User: A loop tryptophan stands out in this site on the Coccomyxa phosphatidyl-N-methylethanolamine N-methyltransferase, with several side chains of a 66-residue minibinder gathered around it.

Target: MAAVDATTVASLTAPHLMYALIWFLPGLWKRAFSKPVKAFKVAATIGKALQFSAVMGWYVVKSREQGLKLDLLKVTWLQWGLFFGLVFLGQVLNIAVYQTLSTNGVYYGAKLGKKVAWKHGFPFNAVSHPQYLGAVLTIWGLTSLLWDVSPPGLTTLALYWSLLYAITAFWEQFL

Starting binder: MTKQELLEWAEKIPDEKFLELWTFMKRNGLRGSHQSGGSYEDVVKFFDSLSEEKIEELAELLKEYA

How does the binder sit?

Advisor: The structures and outcomes here are all computational predictions, with no experimental measurements behind them. That tryptophan, target Trp118, meets binder helices 1, 2 and 4. Binder helix 2 also lies against target Ala110 and Lys111, while helix 3 reaches Gln131 and Glu172. Each candidate carries substitutions in the binder and is compared with the incumbent, the best design so far.

User: What does Lys26→Met/Tyr40→Met/Val43→Thr do? Lys26 hydrogen-bonds to the target backbone at Glu172 and Gln173. Tyr40 lies against Trp118 and His120, and Val43 against Trp118.

Advisor: It underperforms in silico, with no reliable placement on the target. Losing lysine's hydrogen bonds or nonpolar cover around Trp118 could each contribute.

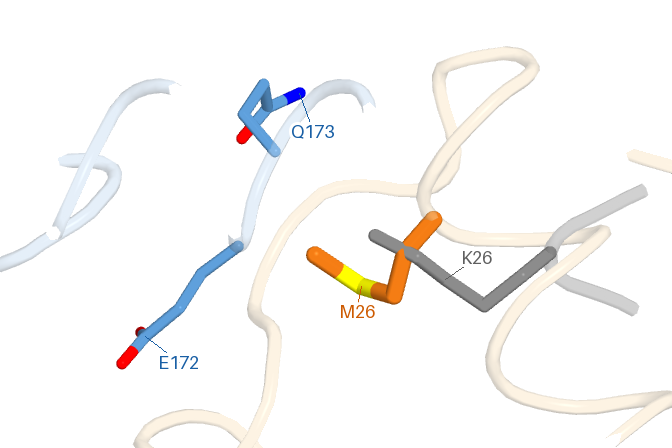
Lys26→Met beside target Glu172 and Gln173, with the old side chain gray, the new one orange and the target blue. Dashes in these pictures mark polar contacts in a single prediction; the description keeps to bonds found in a majority of the models.

User: And Glu11→Gln, in helix 1? Glu11 touches target Trp118, and its backbone hydrogen-bonds to Lys115.

Advisor: Predicted binding is essentially unchanged, so the incumbent stays. Glutamine keeps both contacts, suggesting the charge is dispensable. Elsewhere, new contacts from binder His34 and Glu41 bring no net gain.

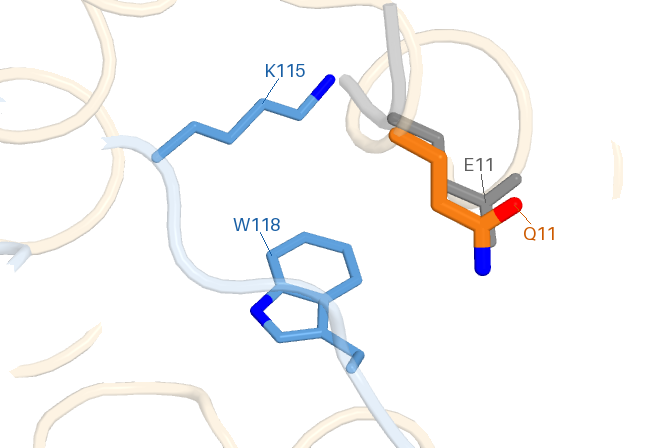
Glu11→Gln with target Lys115 and Trp118.

User: What about Trp22→Asn/His34→Pro/Tyr40→Ile? Trp22 contacts target Trp23, Ala110 and Lys111. His34 touches Trp23 and Tyr108 and hydrogen-bonds to Val106 and Glu172, while Tyr40 covers Trp118.

Advisor: Predicted binding is weaker, and the pose is uncertain. Three aromatic side chains disappear together, and proline may also distort helix 3.

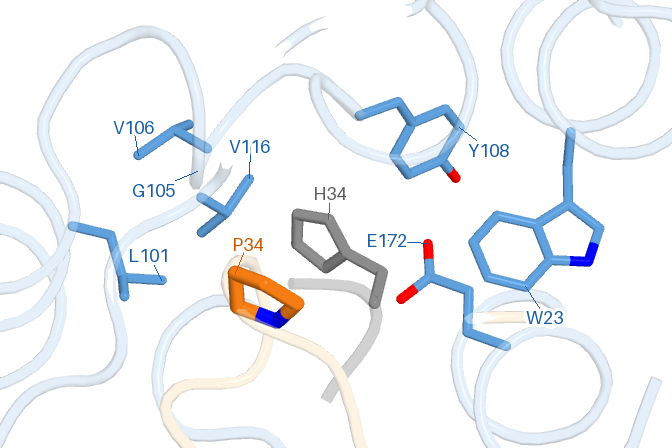
His34→Pro, overlaid on the incumbent's pose, near target Trp23, Val106, Tyr108 and Glu172.

User: How does Ala10→Ser/Lys12→Glu/Tyr40→Gln fare? Ala10 and Tyr40 both meet target Trp118, while Lys12 grazes Lys115.

Advisor: This candidate underperforms in silico and has no dependable pose. Two of the tryptophan's neighbours become more polar, which probably suits its broad ring poorly.

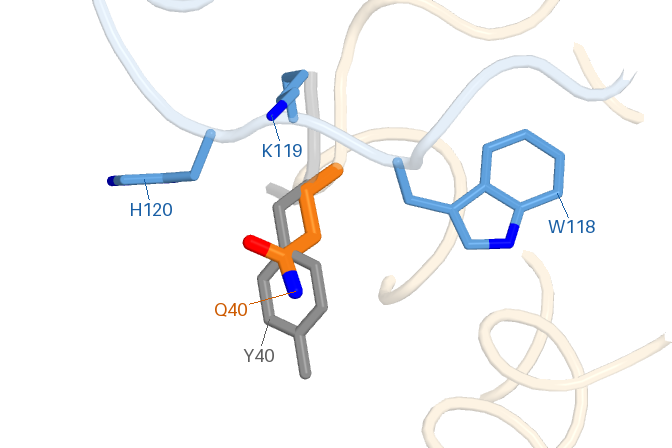
Tyr40→Gln beside target Trp118, Lys119 and His120.

User: Take Arg31→Phe/Tyr40→Asn/Glu41→Tyr. Loop residue Arg31 rests against target Phe174, Tyr40 spans Trp118 and His120, and Glu41 brushes Asn125.

Advisor: The prediction is weaker binding, without a settled position. Rings added at 31 and 41 apparently cannot replace the one removed at 40, though they might do harm themselves.

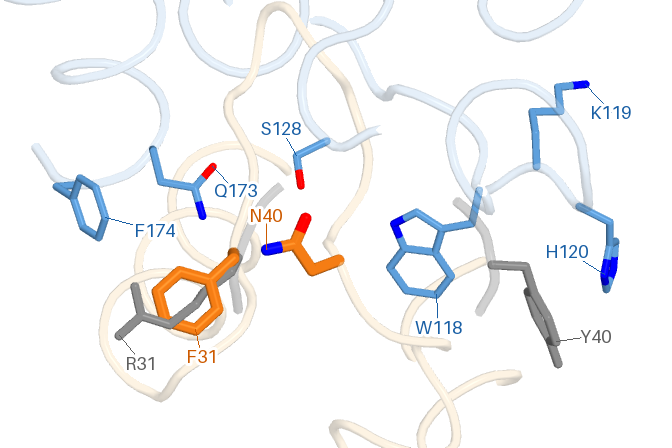
Tyr40→Asn and Arg31→Phe, overlaid on the incumbent's pose, with target Trp118, His120 and Phe174.

User: And Glu16→Asp/Leu21→Phe/Gln35→Thr? Glu16 skims target Gly113, Leu21 touches Trp118, and Gln35 hydrogen-bonds to Gln131.

Advisor: It underperforms in silico, and its placement is unclear. Threonine may be too short to reach Gln131, or phenylalanine too bulky beside Trp118.

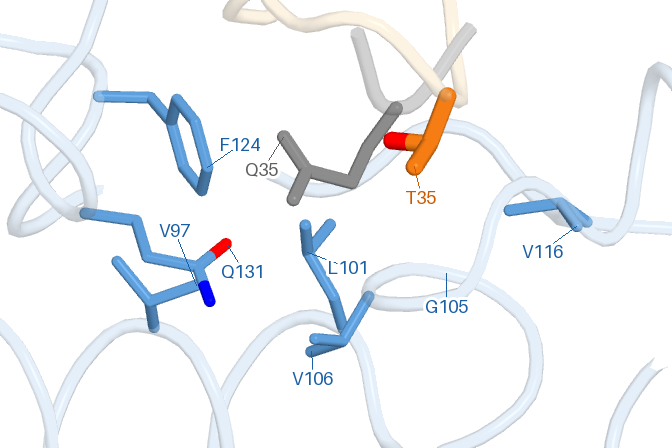
Gln35→Thr near target Leu101, Val106, Phe124 and Gln131.

User: What of Val43→Ile alone, where the helix 4 valine meets target Trp118?

Advisor: It comes out about level in silico and is not adopted. The extra carbon seems tolerable, but the pose is too uncertain to say what isoleucine touches.

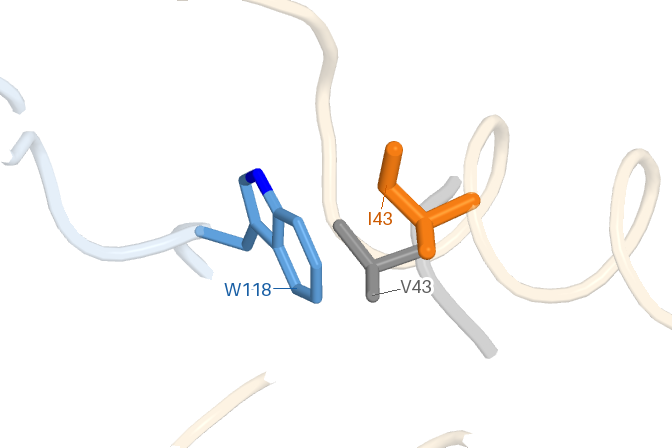
Val43→Ile next to target Trp118.

User: Consider Gln35→Arg/Tyr40→Asn/Glu41→Lys. The old residues contact target Gln131, the Trp118 loop and, faintly, Asn125.

Advisor: Predicted binding is weaker, with no trustworthy pose. Every candidate lacking Tyr40 has fallen behind, which hints that its ring matters, but each carries other substitutions too.

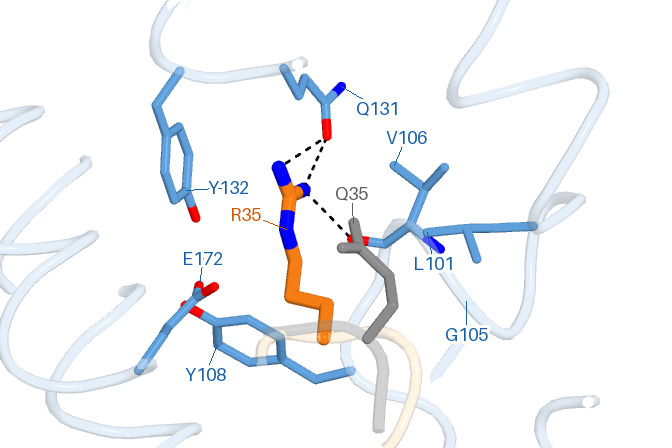
Gln35→Arg near target Tyr108, Gln131, Tyr132 and Glu172.

User: What happens with Ile13→Val/Trp22→Phe/Asp42→Asn? The Ile13 backbone hydrogen-bonds to target Lys115, Trp22 meets Trp23, Ala110 and Lys111, and Asp42 has no lasting partner.

Advisor: This outperforms in silico and becomes the incumbent. Val13 and Phe22 keep the old contacts, and Asn42 stays free. Binder Asp15 now touches Lys114 and hydrogen-bonds to the Lys115 backbone, while Arg31 gains Gln173. Smaller side chains may let helix 2 settle more closely, but no single substitution can be credited.

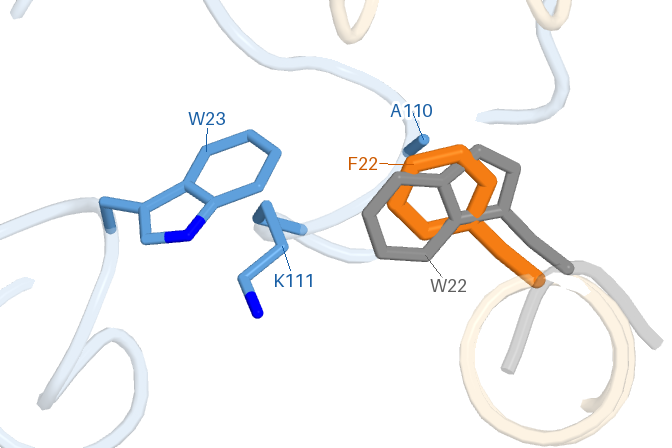
Trp22→Phe against target Trp23, Ala110 and Lys111.

User: From there, Phe22→Leu/Lys26→Glu/Ser33→His? Phe22 occupies that same patch, Lys26 bonds to the target backbone at Glu172 and Gln173, and Ser33 touches His129.

Advisor: Predicted binding is far weaker, and no convincing pose emerges. Glutamate cannot donate lysine's hydrogen bonds and brings negative charge near Glu172. Losing the ring at 22 or crowding His129 may add to the cost.

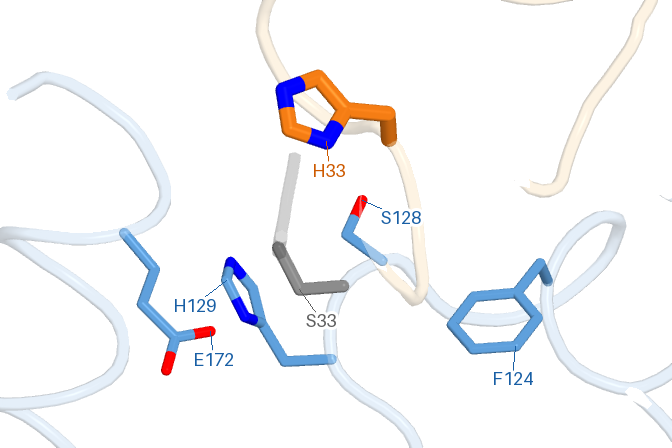
Ser33→His, overlaid on the incumbent's pose, near target Ser128, His129 and Glu172.

User: And Gly32→Lys? This loop glycine makes a backbone hydrogen bond to target Gln173.

Advisor: The candidate underperforms in silico. Lysine loses that bond and only grazes Glu172 and Gln173. Glycine probably allows a loop shape that is harder to adopt with a side chain.

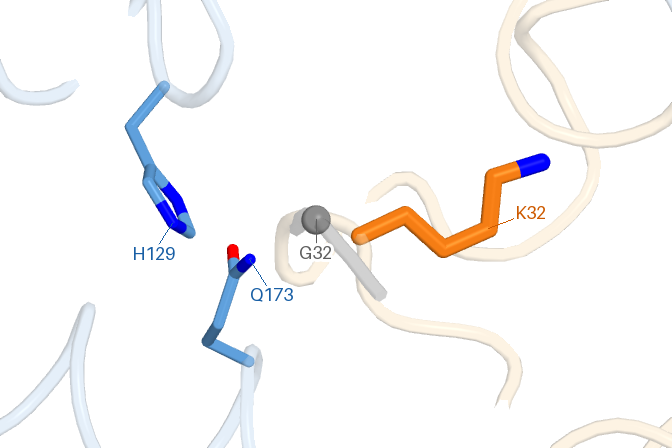
Gly32→Lys near target His129 and Gln173.

User: How about His34→Tyr/Ser36→Ala/Gly37→Ile, in helix 3? His34 sits among target Trp23, Tyr108 and Glu172, hydrogen-bonding to Gly105, Val106 and Glu172. Ser36 has no steady partner, and the Gly37 backbone bonds to Trp118.

Advisor: Predicted binding is stronger, and all three substitutions carry forward. Tyr34 adds packing against Gly105 and Ala110 and hydrogen-bonds to the backbone of Asn104, Gly109 and Ala110. Ile37 keeps the Trp118 bond and adds Val116, while Ala36 brushes Phe124. Fuller packing plausibly outweighs the contacts that binder Leu21 and Met25 lose with Trp118, although each substitution's share is unknown.

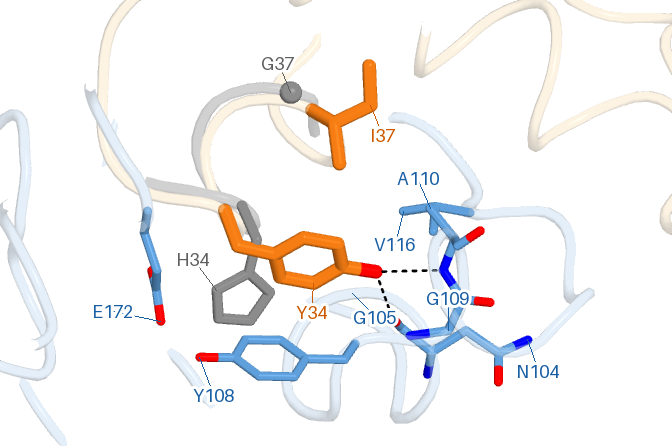
His34→Tyr and Gly37→Ile with target Asn104, Tyr108, Ala110, Val116 and Glu172.

User: What does Asp15→Arg/Phe18→Ser/Glu41→Pro do? Asp15 engages target Lys114 and Lys115, and Phe18 covers Ala110, Lys115 and Val116. Glu41 touches His120 and bonds to the Gly121 backbone.

Advisor: It underperforms by a wide margin in silico, with no reliable pose. Arginine puts positive charge beside two lysines, serine leaves a nonpolar patch uncovered, and proline removes a hydrogen-bonding side chain. Any of these could be responsible.

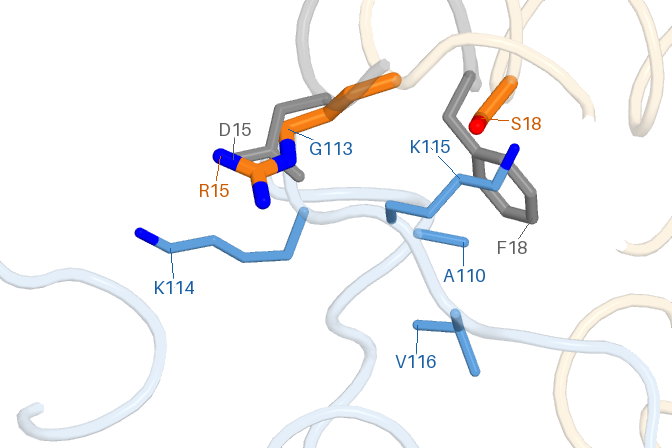
Asp15→Arg and Phe18→Ser beside target Ala110, Lys114, Lys115 and Val116.

User: And Tyr34→Ile/Gln35→Trp/Val43→Leu? Tyr34 fills its pocket between target Trp23 and Glu172. Gln35 lies against Leu101, Val106 and Phe124 and bonds to Gln131, and Val43 meets Trp118.

Advisor: Here predicted binding is much weaker, and the placement is unresolved. Isoleucine lacks tyrosine's reach and hydroxyl, and tryptophan may overfill the neighbouring space.

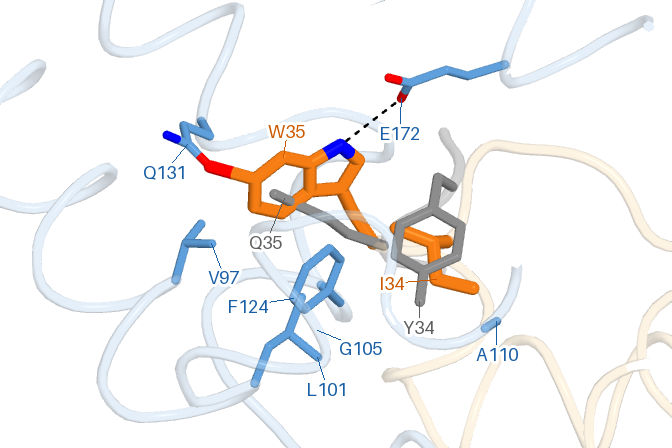
Tyr34→Ile and Gln35→Trp among target Leu101, Ala110, Phe124, Gln131 and Glu172.

User: What about Phe22→Trp/Gln35→Ile/Asn42→Ile? Phe22 contacts target Trp23, Ala110 and Lys111, Gln35 bonds to Gln131, and Asn42 skims Phe124.

Advisor: It underperforms in silico. Trp22 keeps the same partners, Ile35 touches Val97, Leu101, Phe124 and Gln131, and Ile42 rests on Phe124. However, the hydrogen bond to Gln131 disappears, as does the one from binder Ser33 to His129. Added nonpolar contact apparently fails to compensate.

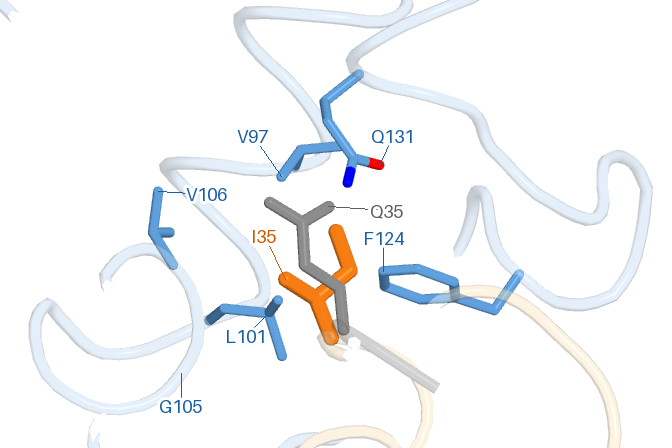
Gln35→Ile with target Val97, Leu101, Phe124 and Gln131.

User: How does Leu7→Met fare, where the helix 1 leucine lies against target Trp118?

Advisor: It outperforms in silico and takes over as incumbent. Methionine keeps that contact, and its flexible, sulfur-containing chain may fit the ring better. Elsewhere, binder Glu41 gains Asn125, but Ser33, Gln35 and Ile37 each lose a contact, so the contacts alone do not explain the gain.

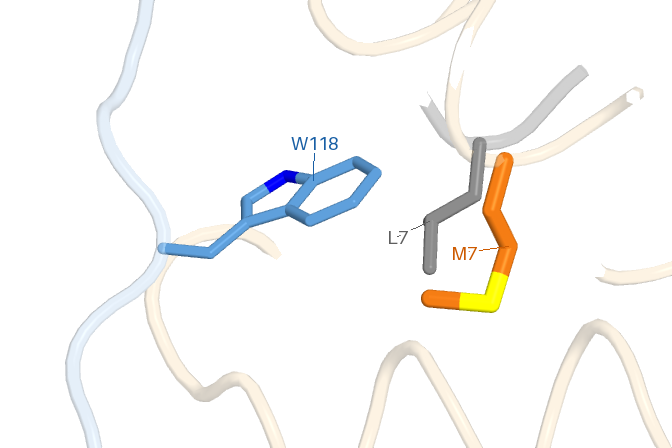
Leu7→Met against target Trp118.

User: And Leu30→Phe/Gly32→Lys/Ile55→Lys? Leu30 and Ile55 have no steady target contact, while Gly32 grazes His129, Glu172 and Gln173.

Advisor: Weaker binding is predicted. Phe30 just reaches Gln173, Lys32 makes the same faint contacts as glycine, and Lys55 makes none. Binder Arg31 and Ser33 even gain hydrogen bonds, so the cost may lie in the binder's own shape, consistent with the earlier Gly32→Lys result.

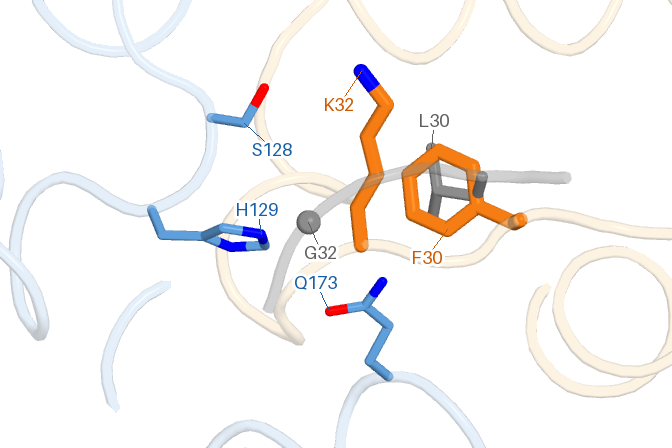
Gly32→Lys and Leu30→Phe near target Ser128, His129 and Gln173.

User: What does Ile55→Lys do by itself, in helix 5 and clear of the target?

Advisor: It underperforms heavily in silico. Lysine makes no steady target contact either. Isoleucine may support the binder's fold, which a charge could disturb. The contacts do not explain why the loss is greater here than alongside the two loop substitutions.

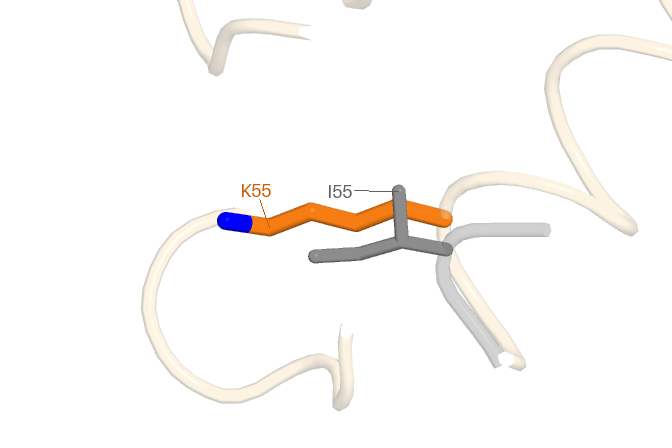
Ile55→Lys, with no target residue close enough to be drawn.

User: Which design is best overall?

Advisor: The incumbent carrying Leu7→Met/Ile13→Val/Trp22→Phe/His34→Tyr/Ser36→Ala/Gly37→Ile/Asp42→Asn. Its predicted binding is far stronger than that of the starting binder, and its interface is modelled with confidence.

Final binder: MTKQELMEWAEKVPDEKFLELFTFMKRNGLRGSYQAIGSYENVVKFFDSLSEEKIEELAELLKEYA

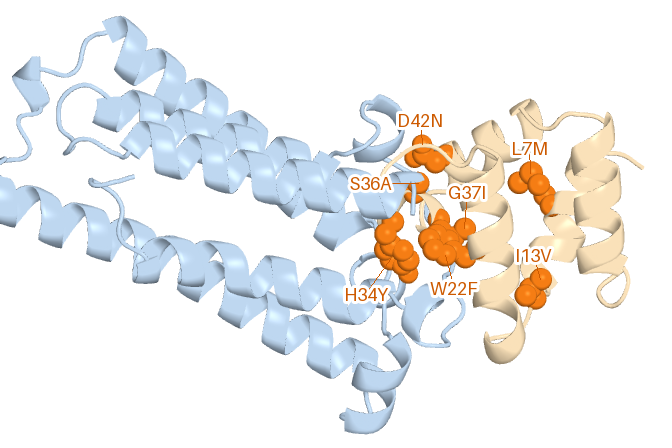
The whole final complex, with the target pale blue, the binder pale orange and side chains that differ from the start as orange spheres.

User: So what does this target want from a binder?

Advisor: The predictions favor nonpolar and aromatic cover for target Trp118, supplied by binder Met7, Ala10, Tyr40 and Val43. They also favor rings at binder positions 18 and 22, over the surface around target Ala110. In helix 3, the preferred combination has tyrosine at 34 reaching the target backbone, glutamine at 35 bonding to Gln131, and isoleucine at 37 against Val116. At the edges, Asp15 suits the target's lysines, Lys26 donates to the Glu172 backbone, and Glu41 bonds to Gly121.

They disfavor removing those rings, reversing the charge at 15 or 26, and placing proline in the contact helices, though that evidence comes from combined substitutions. Single substitutions argue more directly for methionine over leucine at 7, and against lysine in place of Gly32 or Ile55, even though Ile55 makes no steady contact with the target.